# Shaping a minibinder against the MPN domain of Smlt0399

A methionine, with its long, flexible, sulfur-bearing side chain, sits near the end of a target helix, in a site that mixes hydrophobic and charged residues. The target is the MPN domain of the UPF0758 protein Smlt0399 from Stenotrophomonas maltophilia, and its partner here is a 76-residue minibinder.

Target sequence: VGNNPAAVGRYLQHRLRGQAREVFMALFLDNRHRLIACEELFHGTINAAPVYPREVVRRALLHNAAAVILSHNHPSGDPEPSSADTRITDELQQALAMVDVRLLDHFVVGEGRPVSFAERGLL

Starting binder: MSVPEKLRLAVERKLRKISKSSEAPKTLNFTAGSTLSGDEELLEALVKAAREWGFELIYDKNENVVEIRQVGPPKQ

Folding the sequences together gives this model.
């Protein structure tokens, strides 16, 4: 179900486009890449709470996930990943690797087509 | 099975593979500032896994685990 990047991108665009605040989501997948759970990790405010790798690891273990797809939106409409986005993605990838969970992709949703970290070679 | 126990077992599997590998180094690295700090149950599970397989934990200045390094003979 979640093994087509374009289809995943369209789903996330529908779910996240137009949000007034930053929302981070995780799609937890089993070893056959079937969706187990879809969770909102964070809803931003002006003082936005961080995405904590320990919490993502805890949730991945809770769901017995084999893989994770991350996404978040930019309320500005610009889907270009920031340096902070790249940093947190690397941190999450390394934390998840500790427990053998693969980070398959990270989508940034704005106006138009979402940006995939995997397609950009950032994963 | 509890989440801390799941973490302990997952880490043990990874450390077992690392300890049996002929490739060096015998370490598992973490991104600084983002590890299990603030989650005592998960940290305790990590410590148990490391000690069981002859690894030690290396911390940064903020007490975050940044590395698990083998210090004894490999376990079988």

Every structure and outcome below comes from computation, and none from measurement.

At the start, the binder's first helix lies along target L61, L62 and V99. Its second helix meets target P53, Q94 and the methionine, M98, while its third meets target R58. Each mutant is built on the running best, initially the starting binder, and compared with it.

## 1. A10V

The change is A10V, and the predicted verdict is roughly neutral for binding. Valine rests against target V99, as alanine does at this first-helix position. Nearby contacts shuffle without a clear benefit, and the alanine stays.

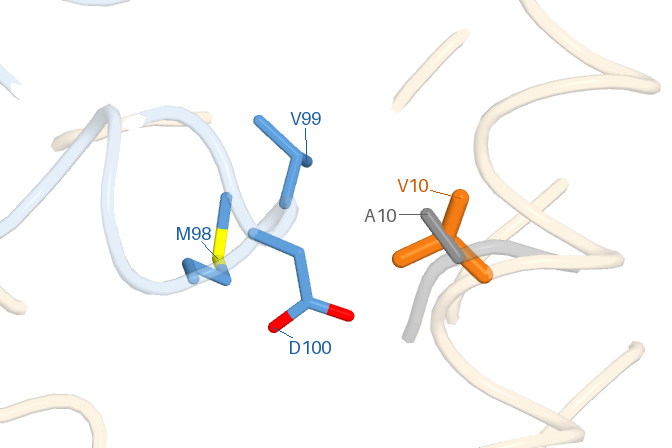
A10V, with the old side chain in gray, the new one in orange and target M98, V99 and D100 in blue. The close-ups each come from a single predicted structure, whose polar contacts are dashed; the text follows the consensus of the predictions, so the two can differ.

## 2. A32L

Provided A32L is present, the binder's hold is predicted to tighten greatly. The second-helix alanine only grazes target E91, whereas leucine reaches target V57, A95 and M98. The larger side chain probably fills hydrophobic space that a methyl group leaves open. This mutant becomes the running best.

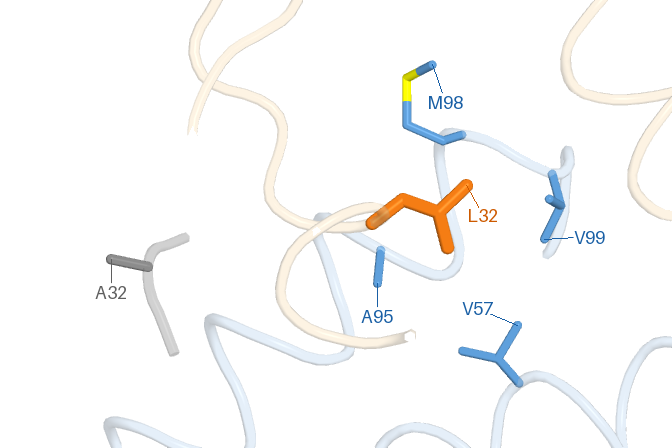
A32L near target V57, A95, M98 and V99, with the old binder overlaid on the new pose.

## 3. A49V

Adding A49V should leave predicted binding about the same. Neither residue makes lasting contact with the target from this spot in the third helix, and the mutation is dropped.

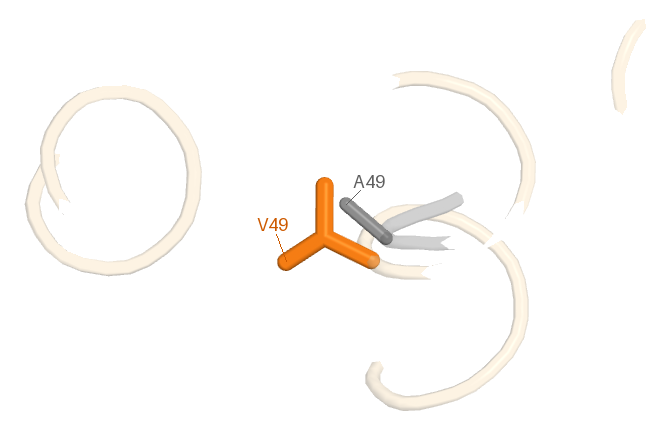
A49V, with no target residue near enough to draw.

## 4. T35V

For T35V, the computed verdict is stabilizing for binding. Valine gives up threonine's hydrogen bond to target E91, keeps the packing against target P53 and A95, and adds target R54. Binder L36 also settles against R54, while binder S37 loses its backbone hydrogen bond there.

A nonpolar side chain of similar shape seems to suit the proline and alanine better. T35V joins A32L in the running best.

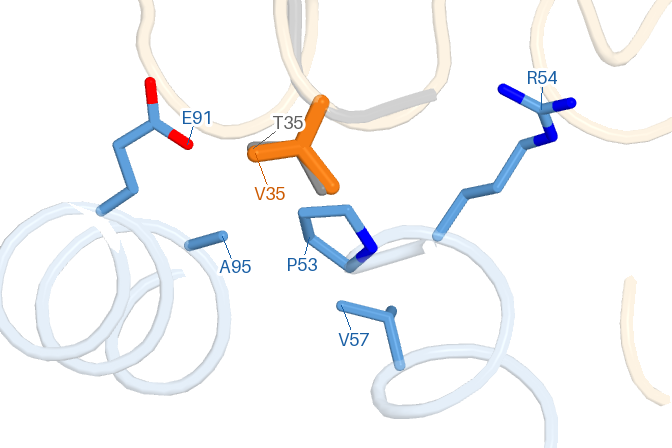
T35V among target P53, R54, V57, E91 and A95.

## 5. T31R

With T31R present, the binder's hold is expected to loosen. Threonine, in the second helix, touches target E91 and Q94 and hydrogen-bonds to the latter. Arginine keeps only the packing against Q94, which may explain the decline. The running best is unchanged.

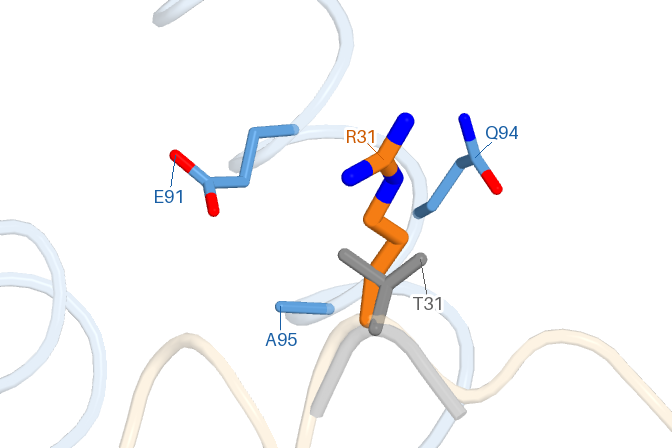
T31R beside target E91, Q94 and A95.

## 6. L7V

Adding L7V should make modelled binding much weaker. The first-helix leucine presses against target L61, which the shorter valine hardly reaches, and binder K6 loses its hydrogen bond to the backbone of target L62. Reach appears to matter here, and leucine stays.

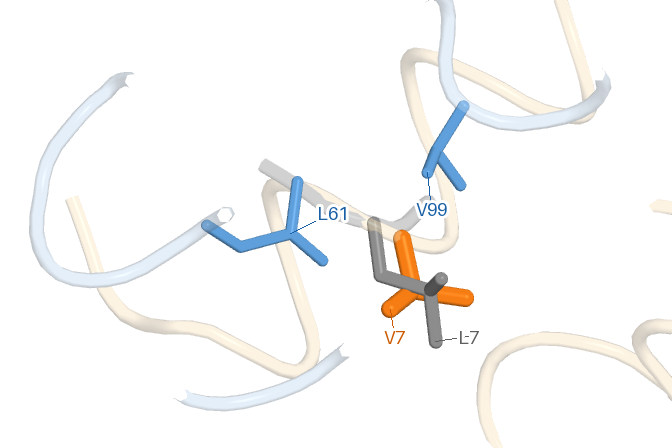
L7V beside target L61 and V99.

## 7. I18M/T31R

The change is I18M/T31R, and the predicted verdict is strongly destabilizing for binding. Beforehand, binder I18 sits in a loop without a stable target contact, and binder T31 hydrogen-bonds to target Q94. The mutant cannot be placed reliably on the target, so no new contacts explain the drop. Neither mutation is kept.

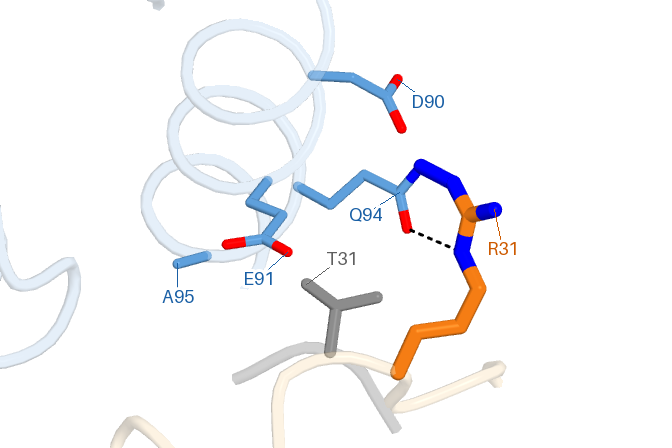
The T31R half of the pair, near target D90, E91, Q94 and A95.

## 8. N29L/T31R

Provided N29L and T31R are both present, the modelled hold tightens. Binder position 31 leaves target E91 and Q94 to lie against M98, while binder position 29 has no persistent target contact before or after. Binder L28 gains contact with M98 as binder F30 loses it, and binder L32 leaves target A95. Binder K14 gains a hydrogen bond to the backbone of target A97 and packing against target D100.

T31R alone is unfavorable on the same background, so its effect depends on its company. N29L may shift how the second helix sits, though it is never tried alone. Both mutations enter the running best.

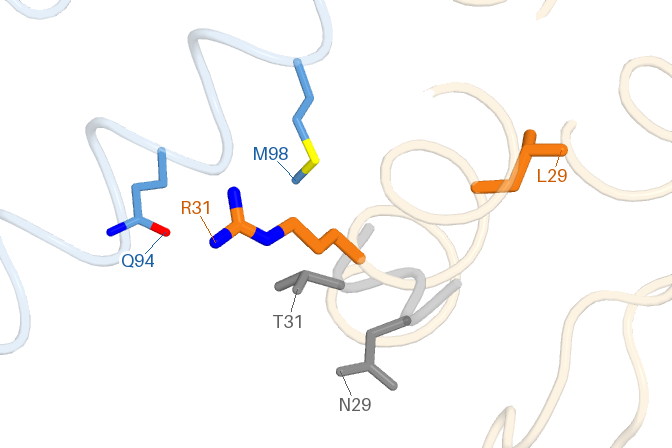
N29L/T31R with target Q94 and M98, the old binder overlaid on the new pose.

## 9. L42Y

Adding L42Y is predicted to make binding far weaker. Leucine, in the third helix, lies against target R58, which also forms salt bridges with binder D39 and E41. Tyrosine may be too bulky for that arrangement, although the mutant has no trustworthy pose to confirm it. Leucine stays.

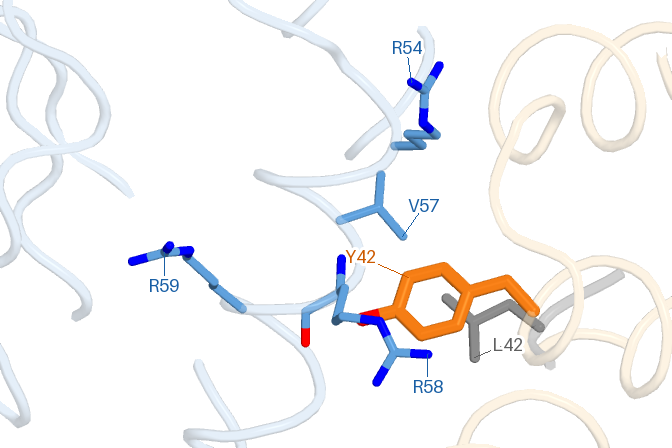
L42Y overlaid on the earlier pose, near target R54, V57, R58 and R59.

## 10. K17H/L42K

For K17H/L42K, the computed verdict is strongly destabilizing for binding. Binder K17 originally just brushes target D100, binder L42 meets target R58, and the mutant's placement is uncertain. A lysine beside that arginine could be repelled, but the effects of the two mutations cannot be separated. Both are discarded.

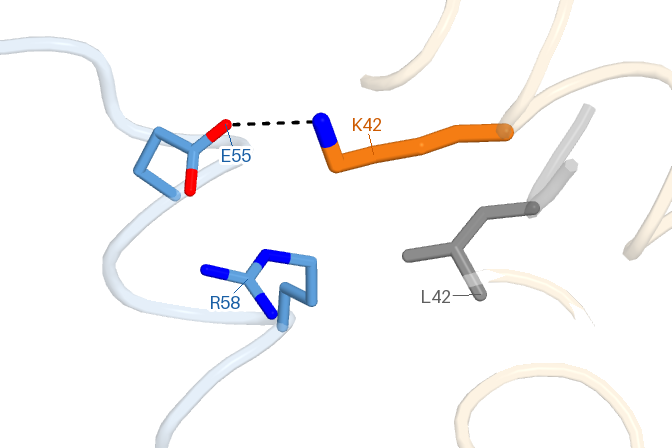
The L42K half of the pair, near target E55 and R58.

## 11. L32D/L36K

With L32D/L36K in place, the hold is expected to loosen sharply. In the running best, L32 leans on target M98 and L36 skims target R54, but the mutant finds no dependable pose. Aspartate beside a hydrophobic patch and lysine beside an arginine are both plausible causes. The leucines remain.

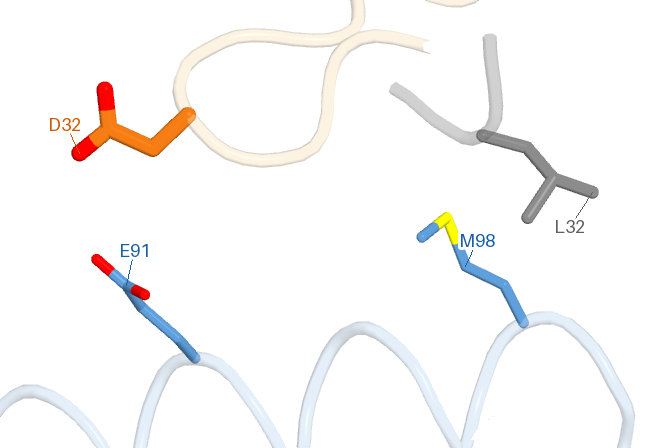
L32D overlaid on the earlier pose, near target E91 and M98.

## 12. L7I

Adding L7I should make predicted binding weaker. Isoleucine still contacts target L61, but binder K6 loses its hydrogen bond to the backbone of target L62, and binder K14 no longer packs against target D100. Valine costs the same hydrogen bond, suggesting that branching close to the backbone fits poorly here. Leucine is retained.

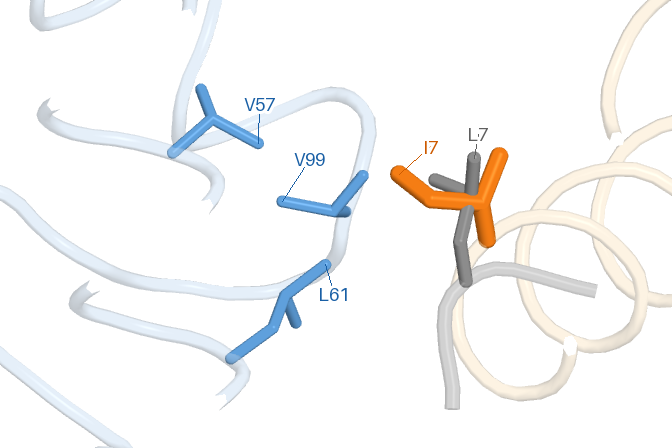
L7I among target V57, L61 and V99.

## 13. L32M

The change is L32M, and the predicted verdict is about neutral for binding. Methionine preserves the contact with target M98, although binder L28 and R31 lose theirs. Another flexible hydrophobic side chain apparently serves about as well, and the running best keeps leucine.

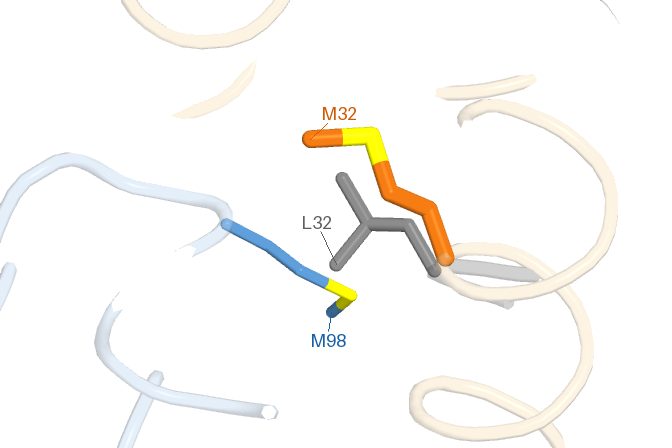
L32M beside target M98.

## 14. V3L/R31W

Provided V3L/R31W is present, the modelled hold loosens greatly. Binder V3 originally nestles against target L61 and L62, and binder R31 against target M98. The mutant cannot be positioned with confidence. Either replacement might crowd its site, but neither can be singled out, and both are dropped.

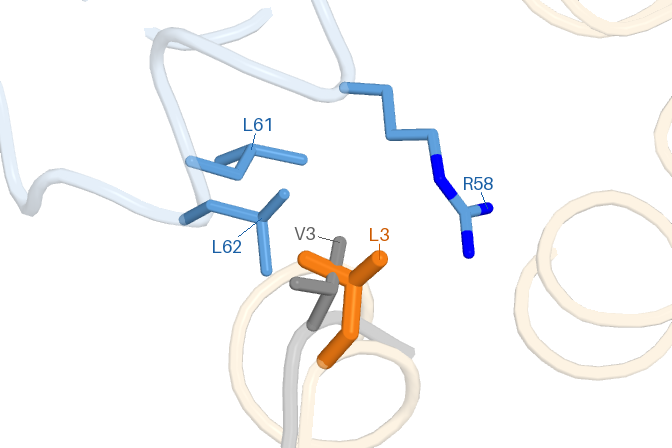
The V3L half of the pair, near target R58, L61 and L62.

## 15. L32Y

Adding L32Y should make computed binding much weaker. Tyrosine abandons target M98 to lie against target E91 and Q94 and hydrogen-bond to target D90. Binder V35 also loses M98, and binder S37 loses its backbone hydrogen bond to target R54.

The ring probably cannot fit where leucine does, and its new polar partners seem a poor exchange. Leucine stays.

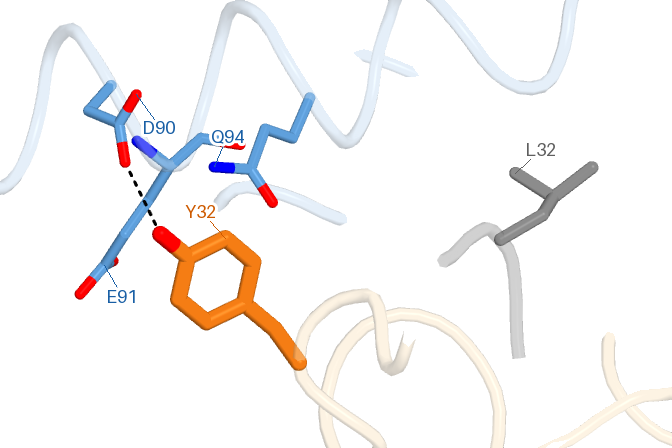
L32Y near target D90, E91 and Q94, with the old binder overlaid on the new pose.

## 16. K6G

For K6G, the predicted verdict is destabilizing for binding. Lysine runs along target L61 and hydrogen-bonds to target N64 and the backbone of target L61 and L62. Glycine retains only a glancing contact with L61 and may also make the helix less stable. A new salt bridge from binder R13 to target D100 apparently does not compensate, and lysine is kept.

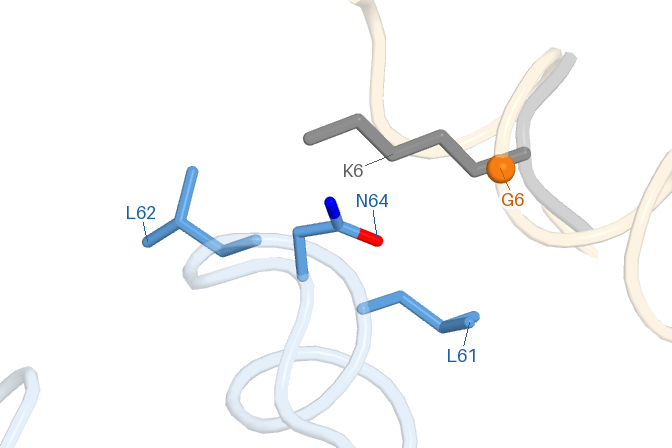
K6G beside target L61, L62 and N64.

## 17. S37A

With S37A present, the binder's hold is expected to stay about the same. This loop residue hydrogen-bonds to target R54 through its own backbone, which alanine can also do. Binder K17 and R31 gain polar contacts without a clear net benefit, and serine remains.

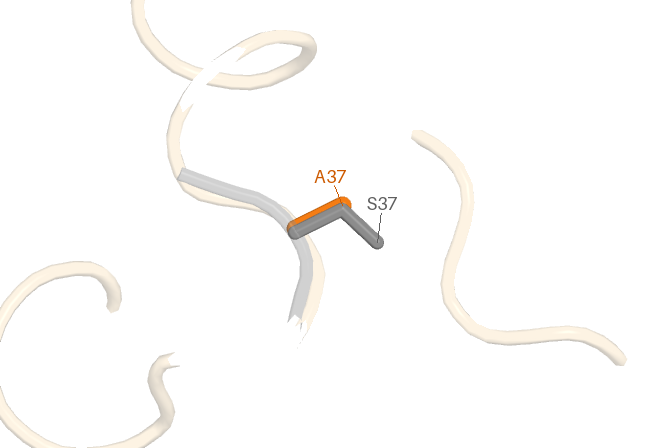
S37A, with no target residue within drawing range.

## 18. V3H

Adding V3H is predicted to make binding far weaker. Valine sits against target L61 and L62, whereas the histidine mutant has no reliable placement. A larger, more polar ring is probably a poor match for those leucines, and the mutation is dropped.

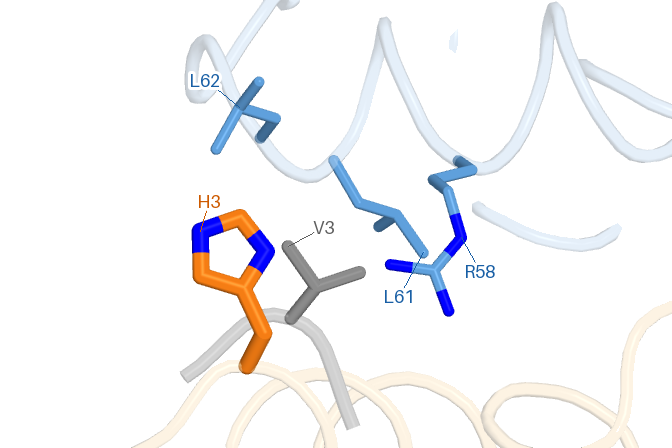
V3H overlaid on the earlier pose, near target R58, L61 and L62.

## What this target wants

The overall best is mutant 8, which carries N29L/T31R/A32L/T35V. It is predicted to bind far better than the starting binder, and its interface is modelled with confidence.

Final binder: MSVPEKLRLAVERKLRKISKSSEAPKTLLFRLGSVLSGDEELLEALVKAAREWGFELIYDKNENVVEIRQVGPPKQ

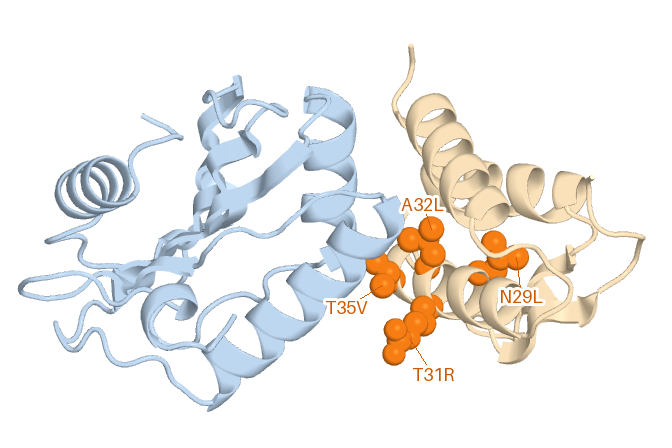
The final complex, with the target in pale blue, the binder in pale orange and side chains that differ from the start as orange spheres.

The predictions favor hydrophobic cover around target M98, supplied by binder L28, L32 and V35 along with the side chain of R31. Binder position 32 does best with leucine or methionine, while alanine seems too small and tyrosine ill-fitting. At binder position 35, valine is preferred to threonine. R31 is favored only together with N29L.

Around target L61 and L62, the predictions favor a compact valine at binder position 3, leucine over valine or isoleucine at 7, and a hydrogen-bonding lysine at 6. Target R58 pairs with binder L42, which is preferred to tyrosine. The salt bridges from binder D39 and E41 to target R58, and from binder K14 to target D100, are present in the final model but are never tested by mutation.

The models argue against aromatic rings at binder positions 3, 32 and 42. They also suggest avoiding charges in place of binder L32, L36 and L42, though that evidence comes only from paired mutations.